Client: The target is thioredoxin, with this sequence: MSKFGELINAQVPVLIDFYTDWNESSVSMHPVIKDVAAALGDKAKVIKIDVDKNQELAEALRIKGLPTLMIYKEGQMIWRQSGELDANTIIGIVQEQFSL

The starting nanobody is: DVQLVESGGGLVQPGGSLRLSCAASGFTFSKYIMGWFRQAPGKEREFIGGIFPSGKFAYYAVSVKGRFTISRDNSKNTLYLQMNSLRPEDTAVYYCAAARGLNSDDEEYYDYWGQGTLVTVSS

Consultant: All structures and effects discussed here come from computation, not from experiment.

Client: In the first trial, does S104W bring about stronger binding than the starting design, our template?

Consultant: No, predicted binding weakens. A small hydroxyl side chain in CDR3 becomes a bulky indole. Neither version can be placed reliably on the target, so contacts cannot explain the loss.

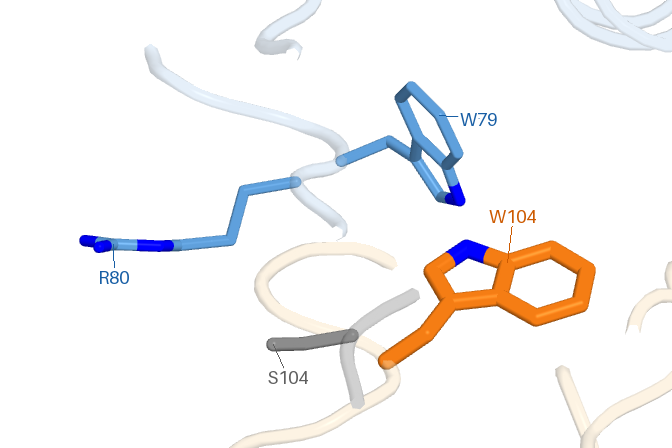
S104W beside target Trp79 and Arg80, with the old side chain gray, the new one orange and target residues blue. Each close-up shows one of several predicted models, with close polar atoms joined by dashes; the text follows the consensus of the predictions, so the two can differ.

Client: Is F52K/Y59L likely to make the binder stickier?

Consultant: No, likely less sticky. CDR2 trades two aromatic rings for a charged lysine and a smaller leucine. The binding geometry stays uncertain, and neither change can be blamed individually.

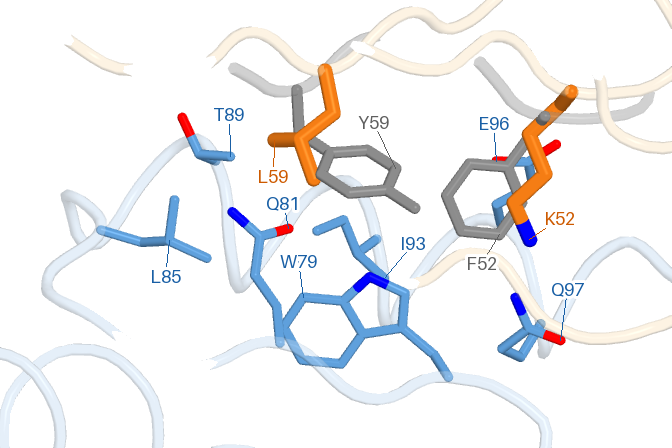
F52K/Y59L with target residues including Trp79, Thr89, Ile93 and Glu96.

Client: Would swapping the template for F57V/D105E improve our hit?

Consultant: No, it is predicted to be a lateral move, so the template stays. The variant does settle into a defined position, however. In CDR2, Val57 rests against the target's helix at Gly92, Ile93 and Glu96. In CDR3, Glu105 lies against target strand residues Gln81 and Ser82, hydrogen bonding to the latter's backbone and side chain.

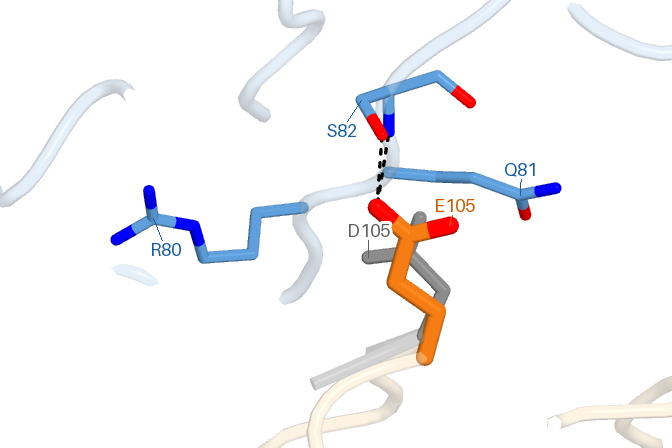
D105E with target Arg80, Gln81 and Ser82.

Client: Does F52N strengthen binding?

Consultant: No, modelled binding weakens. A small polar amide replaces the CDR2 ring. Losing hydrophobic surface may matter, but there is no dependable geometry to confirm that.

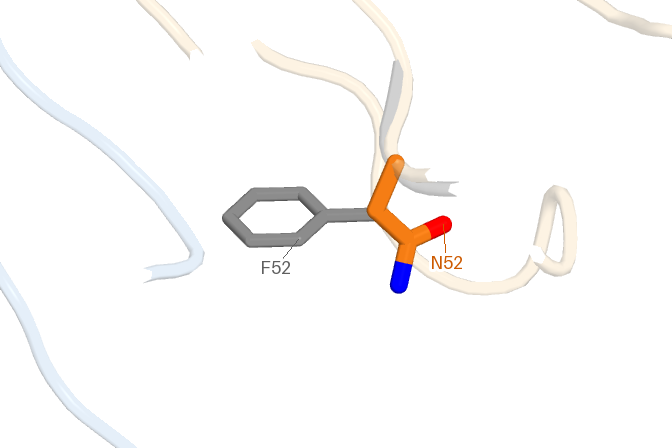
F52N, with the old binder overlaid on the new pose and no target residue near enough to draw.

Client: Is F52Y likely to make it stickier?

Consultant: No, likely less sticky. Tyrosine keeps the ring and adds only a hydroxyl, which suggests that being aromatic is not enough here. The contacts remain unresolved.

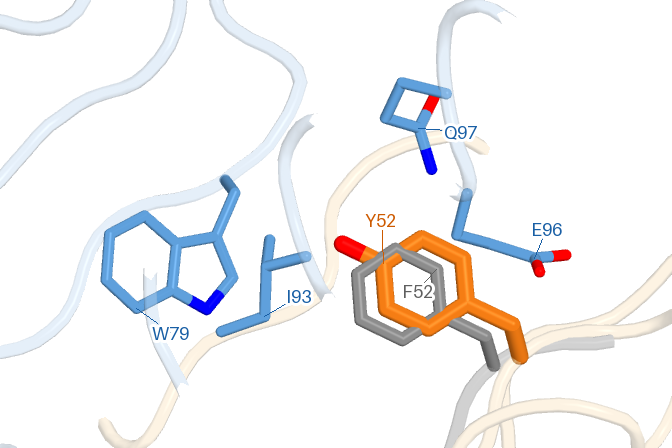
F52Y with target Trp79, Ile93, Glu96 and Gln97.

Client: Would F57K be an improvement on the template?

Consultant: No, a predicted setback. A flexible, positively charged chain replaces a hydrophobic CDR2 ring, and the complex is too uncertain to show why it fares worse.

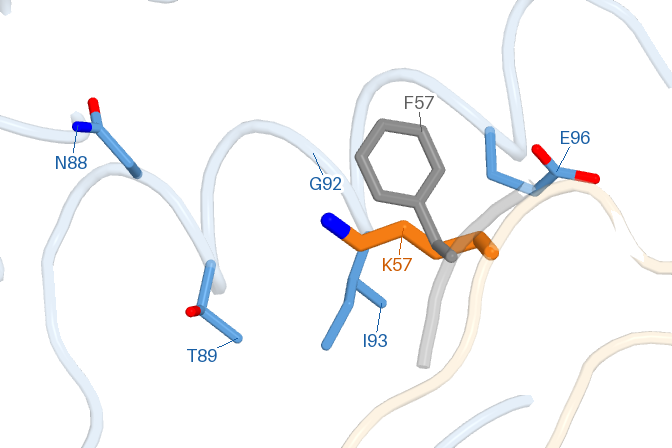
F57K with target residues including Gly92, Ile93 and Glu96.

Client: Does Y109L give stronger binding?

Consultant: No, computed binding weakens. This CDR3 position loses both its ring and its hydroxyl. Without a reliable placement, I cannot say which matters.

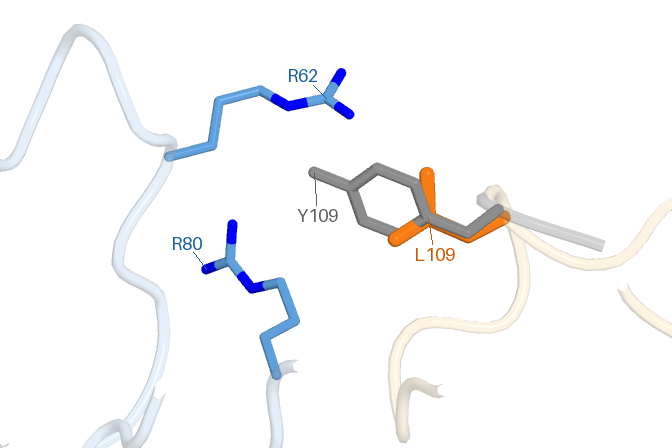
Y109L with target Arg62 and Arg80.

Client: Is N103L likely to make the binder stickier?

Consultant: Yes, likely far stickier, and this variant becomes the template. With Asn103, the binder has no settled position. With Leu103, the CDR3 backbone hydrogen bonds to the backbone of target Ile78 and Arg80, and the leucine presses against target Trp79. Asparagine has the same backbone groups, so the advantage probably comes from a hydrophobic side chain that suits the indole and helps hold the loop along the strand.

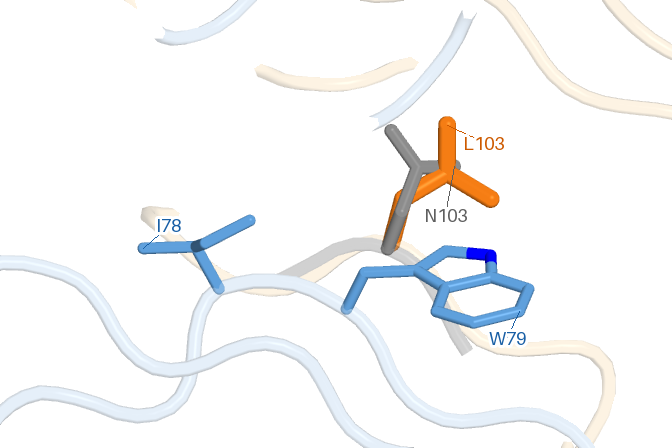
N103L with target Ile78 and Trp79.

Client: Would swapping this template for F57Y/D105H improve our hit?

Consultant: No, a large predicted setback. In the template, Phe57 lies on target Gly92, Ile93 and Glu96, while Asp105 meets target Gln81 and hydrogen bonds to the backbone of target Ser82. The variant loses its defined placement. The added hydroxyl or the imidazole may fit poorly, but this trial cannot separate them.

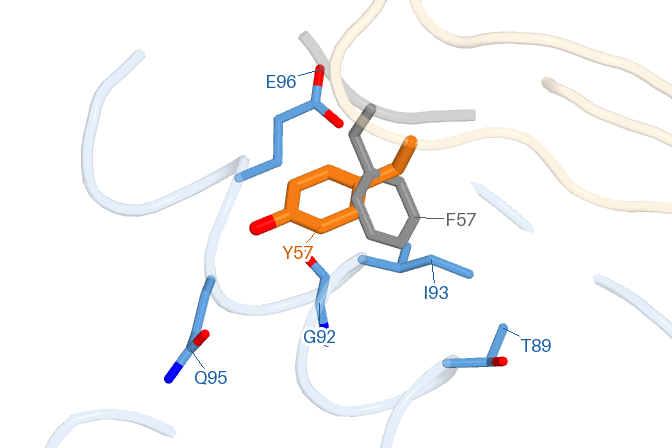
F57Y with target residues including Gly92, Ile93 and Glu96.

Client: Does G101R bring about stronger binding?

Consultant: No, predicted binding roughly matches the template, which stays. Glycine and arginine at this CDR3 position both just graze target Met77 and Ile78. Binder Tyr109 gains a hydrogen bond to target Arg62, without evident benefit.

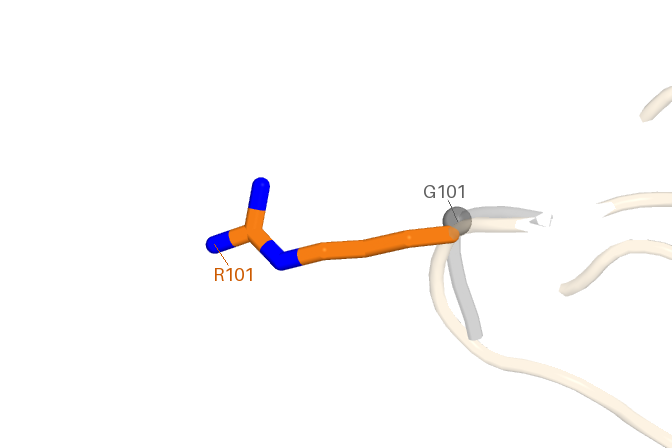
G101R, with no target residue near enough to draw.

Client: Is E108Q likely to make it stickier?

Consultant: No, likely unchanged, so Glu108 stays in CDR3. Its salt bridge with target Lys64 gives way to a hydrogen bond from the neutral glutamine to target Arg62. One polar contact may roughly compensate for the other.

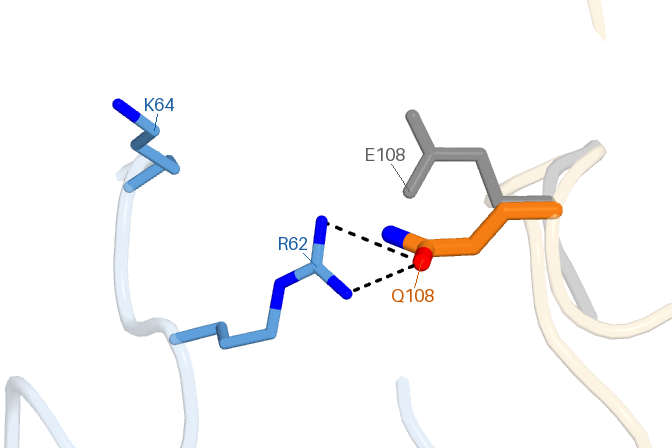
E108Q with target Arg62 and Lys64.

Client: Would the I33Y variant improve our hit?

Consultant: Yes, a predicted improvement, and it becomes the template. In CDR1, Ile33 makes no consistent contact, whereas the longer Tyr33 just reaches target Ile78. So light a touch does not fully explain the gain.

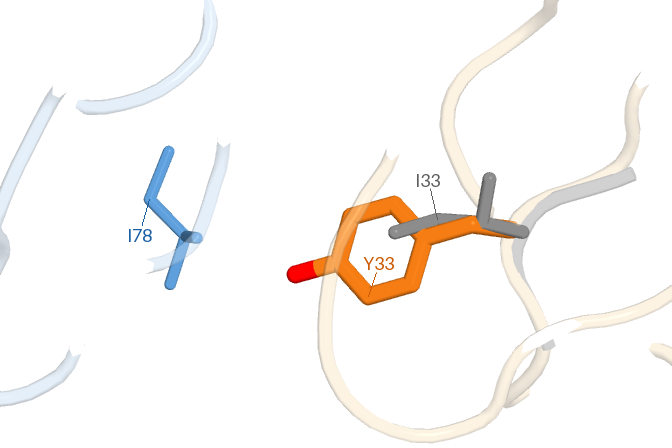
I33Y with target Ile78.

Client: Does F57I/L102Y bind more strongly than that template?

Consultant: No, predicted binding weakens sharply. Ile57 meets the same helix residues as Phe57. In CDR3, Leu102 lies against target Met77, Ile78 and Trp79, while Tyr102 exchanges Trp79 for Arg80. Binder Phe52 picks up target Trp79, and binder Tyr59 loses target Thr89. The interface may be shifting into a poorer fit, through either change or both.

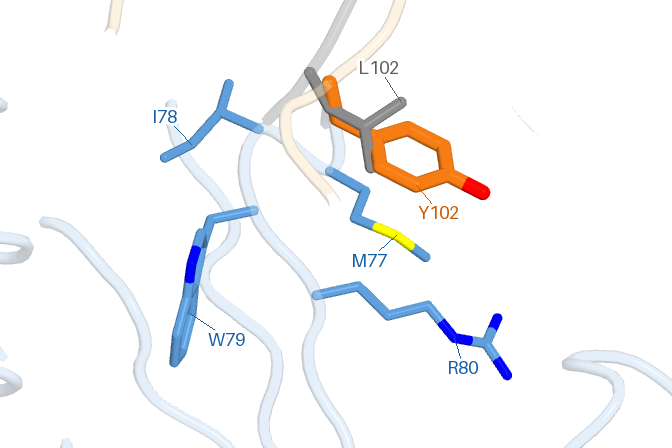
L102Y with target Met77, Ile78, Trp79 and Arg80.

Client: Is L103F/D106Y likely to make the binder stickier?

Consultant: No, likely far less sticky. Phe103 keeps the backbone pairing and contacts target Trp79 and Gln97. Replacing Asp106 in CDR3 removes a salt bridge with target Lys64, and Tyr106 instead leans on target Arg80, hydrogen bonding to it and to the backbone of target Arg62. Binder Glu108 also moves its salt bridge from Lys64 to Arg62, while binder Phe52 and Tyr109 gain contacts. Depriving Lys64 of its acidic partners may outweigh those additions, although the bulkier Phe103 could also be responsible.

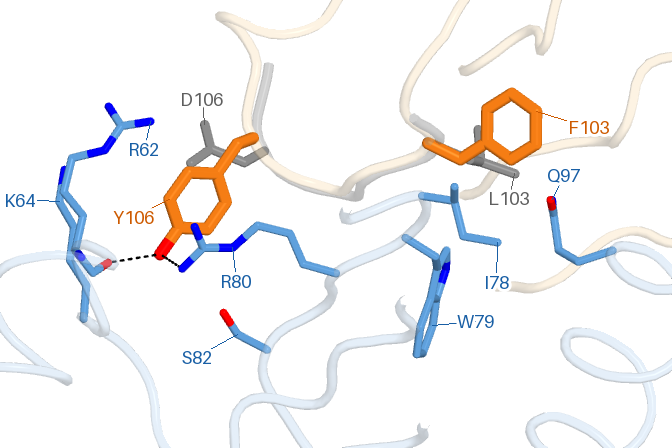
L103F/D106Y with target residues including Arg62, Lys64, Trp79 and Arg80.

Client: Would moving to F52V improve our hit?

Consultant: No, a large computed setback. Phe52 covers target Ile93 and Glu96, but the shorter valine reaches only Glu96. Since asparagine and tyrosine also fare worse in the starting design, this site seems to prefer a large, wholly nonpolar side chain.

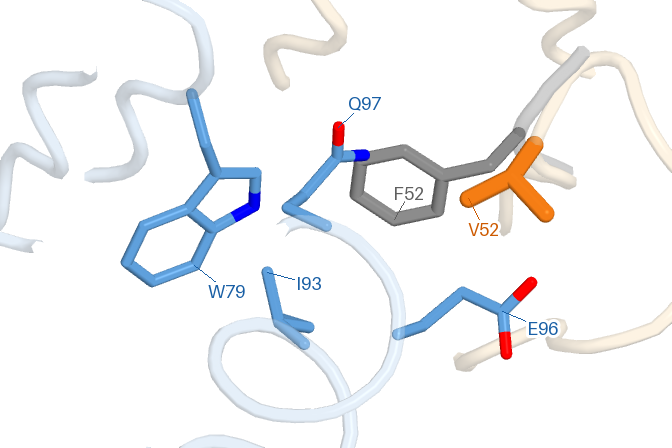
F52V with target Trp79, Ile93, Glu96 and Gln97.

Client: Does S104H strengthen binding?

Consultant: No, modelled binding is much weaker. Ser104 hydrogen bonds to the backbone of target Arg80, and with histidine the binder no longer docks convincingly. Together with the tryptophan result, this suggests little room for a ring beside the strand.

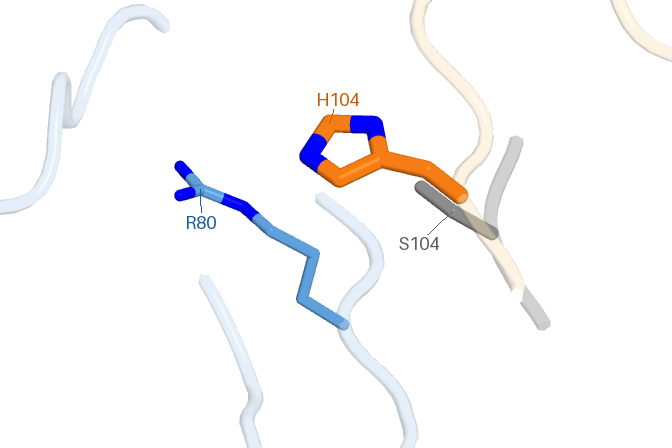
S104H with target Arg80.

Client: Is K56R/G101R likely to make it stickier?

Consultant: Yes, likely stickier, and both changes are kept. In CDR2, Lys56 only brushes target Glu96, whereas Arg56 forms a salt bridge with it and hydrogen bonds to target Ser99. Arg101, like glycine, skims target Met77 and Ile78, and binder Leu102 loses its contact with target Trp79. G101R alone makes little difference on an earlier template, so Arg56 probably supplies the gain, its longer side chain offering several hydrogen bond donors.

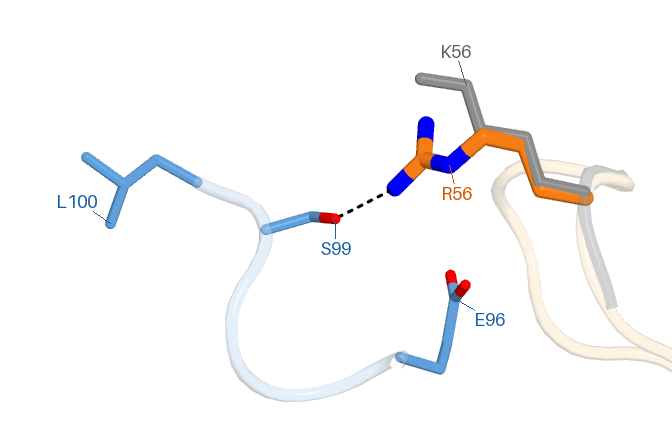
K56R with target Glu96, Ser99 and Leu100.

Client: Which design is best overall?

Consultant: The one carrying I33Y/K56R/G101R/N103L, which has a confidently modelled interface and is predicted to bind far better than the start. Its sequence is: DVQLVESGGGLVQPGGSLRLSCAASGFTFSKYYMGWFRQAPGKEREFIGGIFPSGRFAYYAVSVKGRFTISRDNSKNTLYLQMNSLRPEDTAVYYCAAARRLLSDDEEYYDYWGQGTLVTVSS

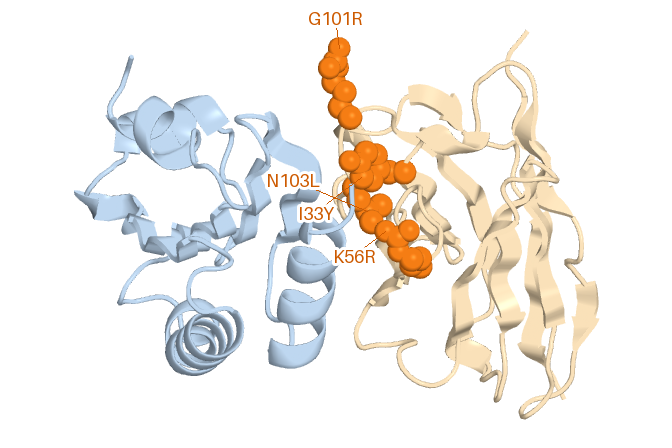
The final complex, with the target pale blue, the binder pale orange and side chains that differ from the start as orange spheres.

Client: What does this target want from a binder?

Consultant: Along the target's strand, the predictions favor backbone pairing with CDR3, supported by moderately sized hydrophobic side chains: Leu103 against target Trp79, and Leu102 against target Met77 and Ile78. Short polar residues follow, with binder Ser104 and Asp105 bonding to the strand's backbone. Acidic Asp106 pairs with target Lys64, and Tyr109 offers both a ring and a hydrogen bond to target Arg80.

On the target's helix, they favor the nonpolar rings of binder Phe52 and Phe57 around target Ile93, with binder Tyr59 bridging helix and strand. Binder Ser54 and Arg56 provide polar partners for target Glu96, and framework Lys65 pairs with target Asp86, though Ser54 and Lys65 are never varied. Tyrosine is also preferred to isoleucine at binder position 33.

The predictions argue against rings at binder position 104, smaller or more polar replacements for Phe52, lysine at 57 and leucine at 109. Larger rings at 102, 103, 105 and 106 also deserve caution, although each appears only alongside another change.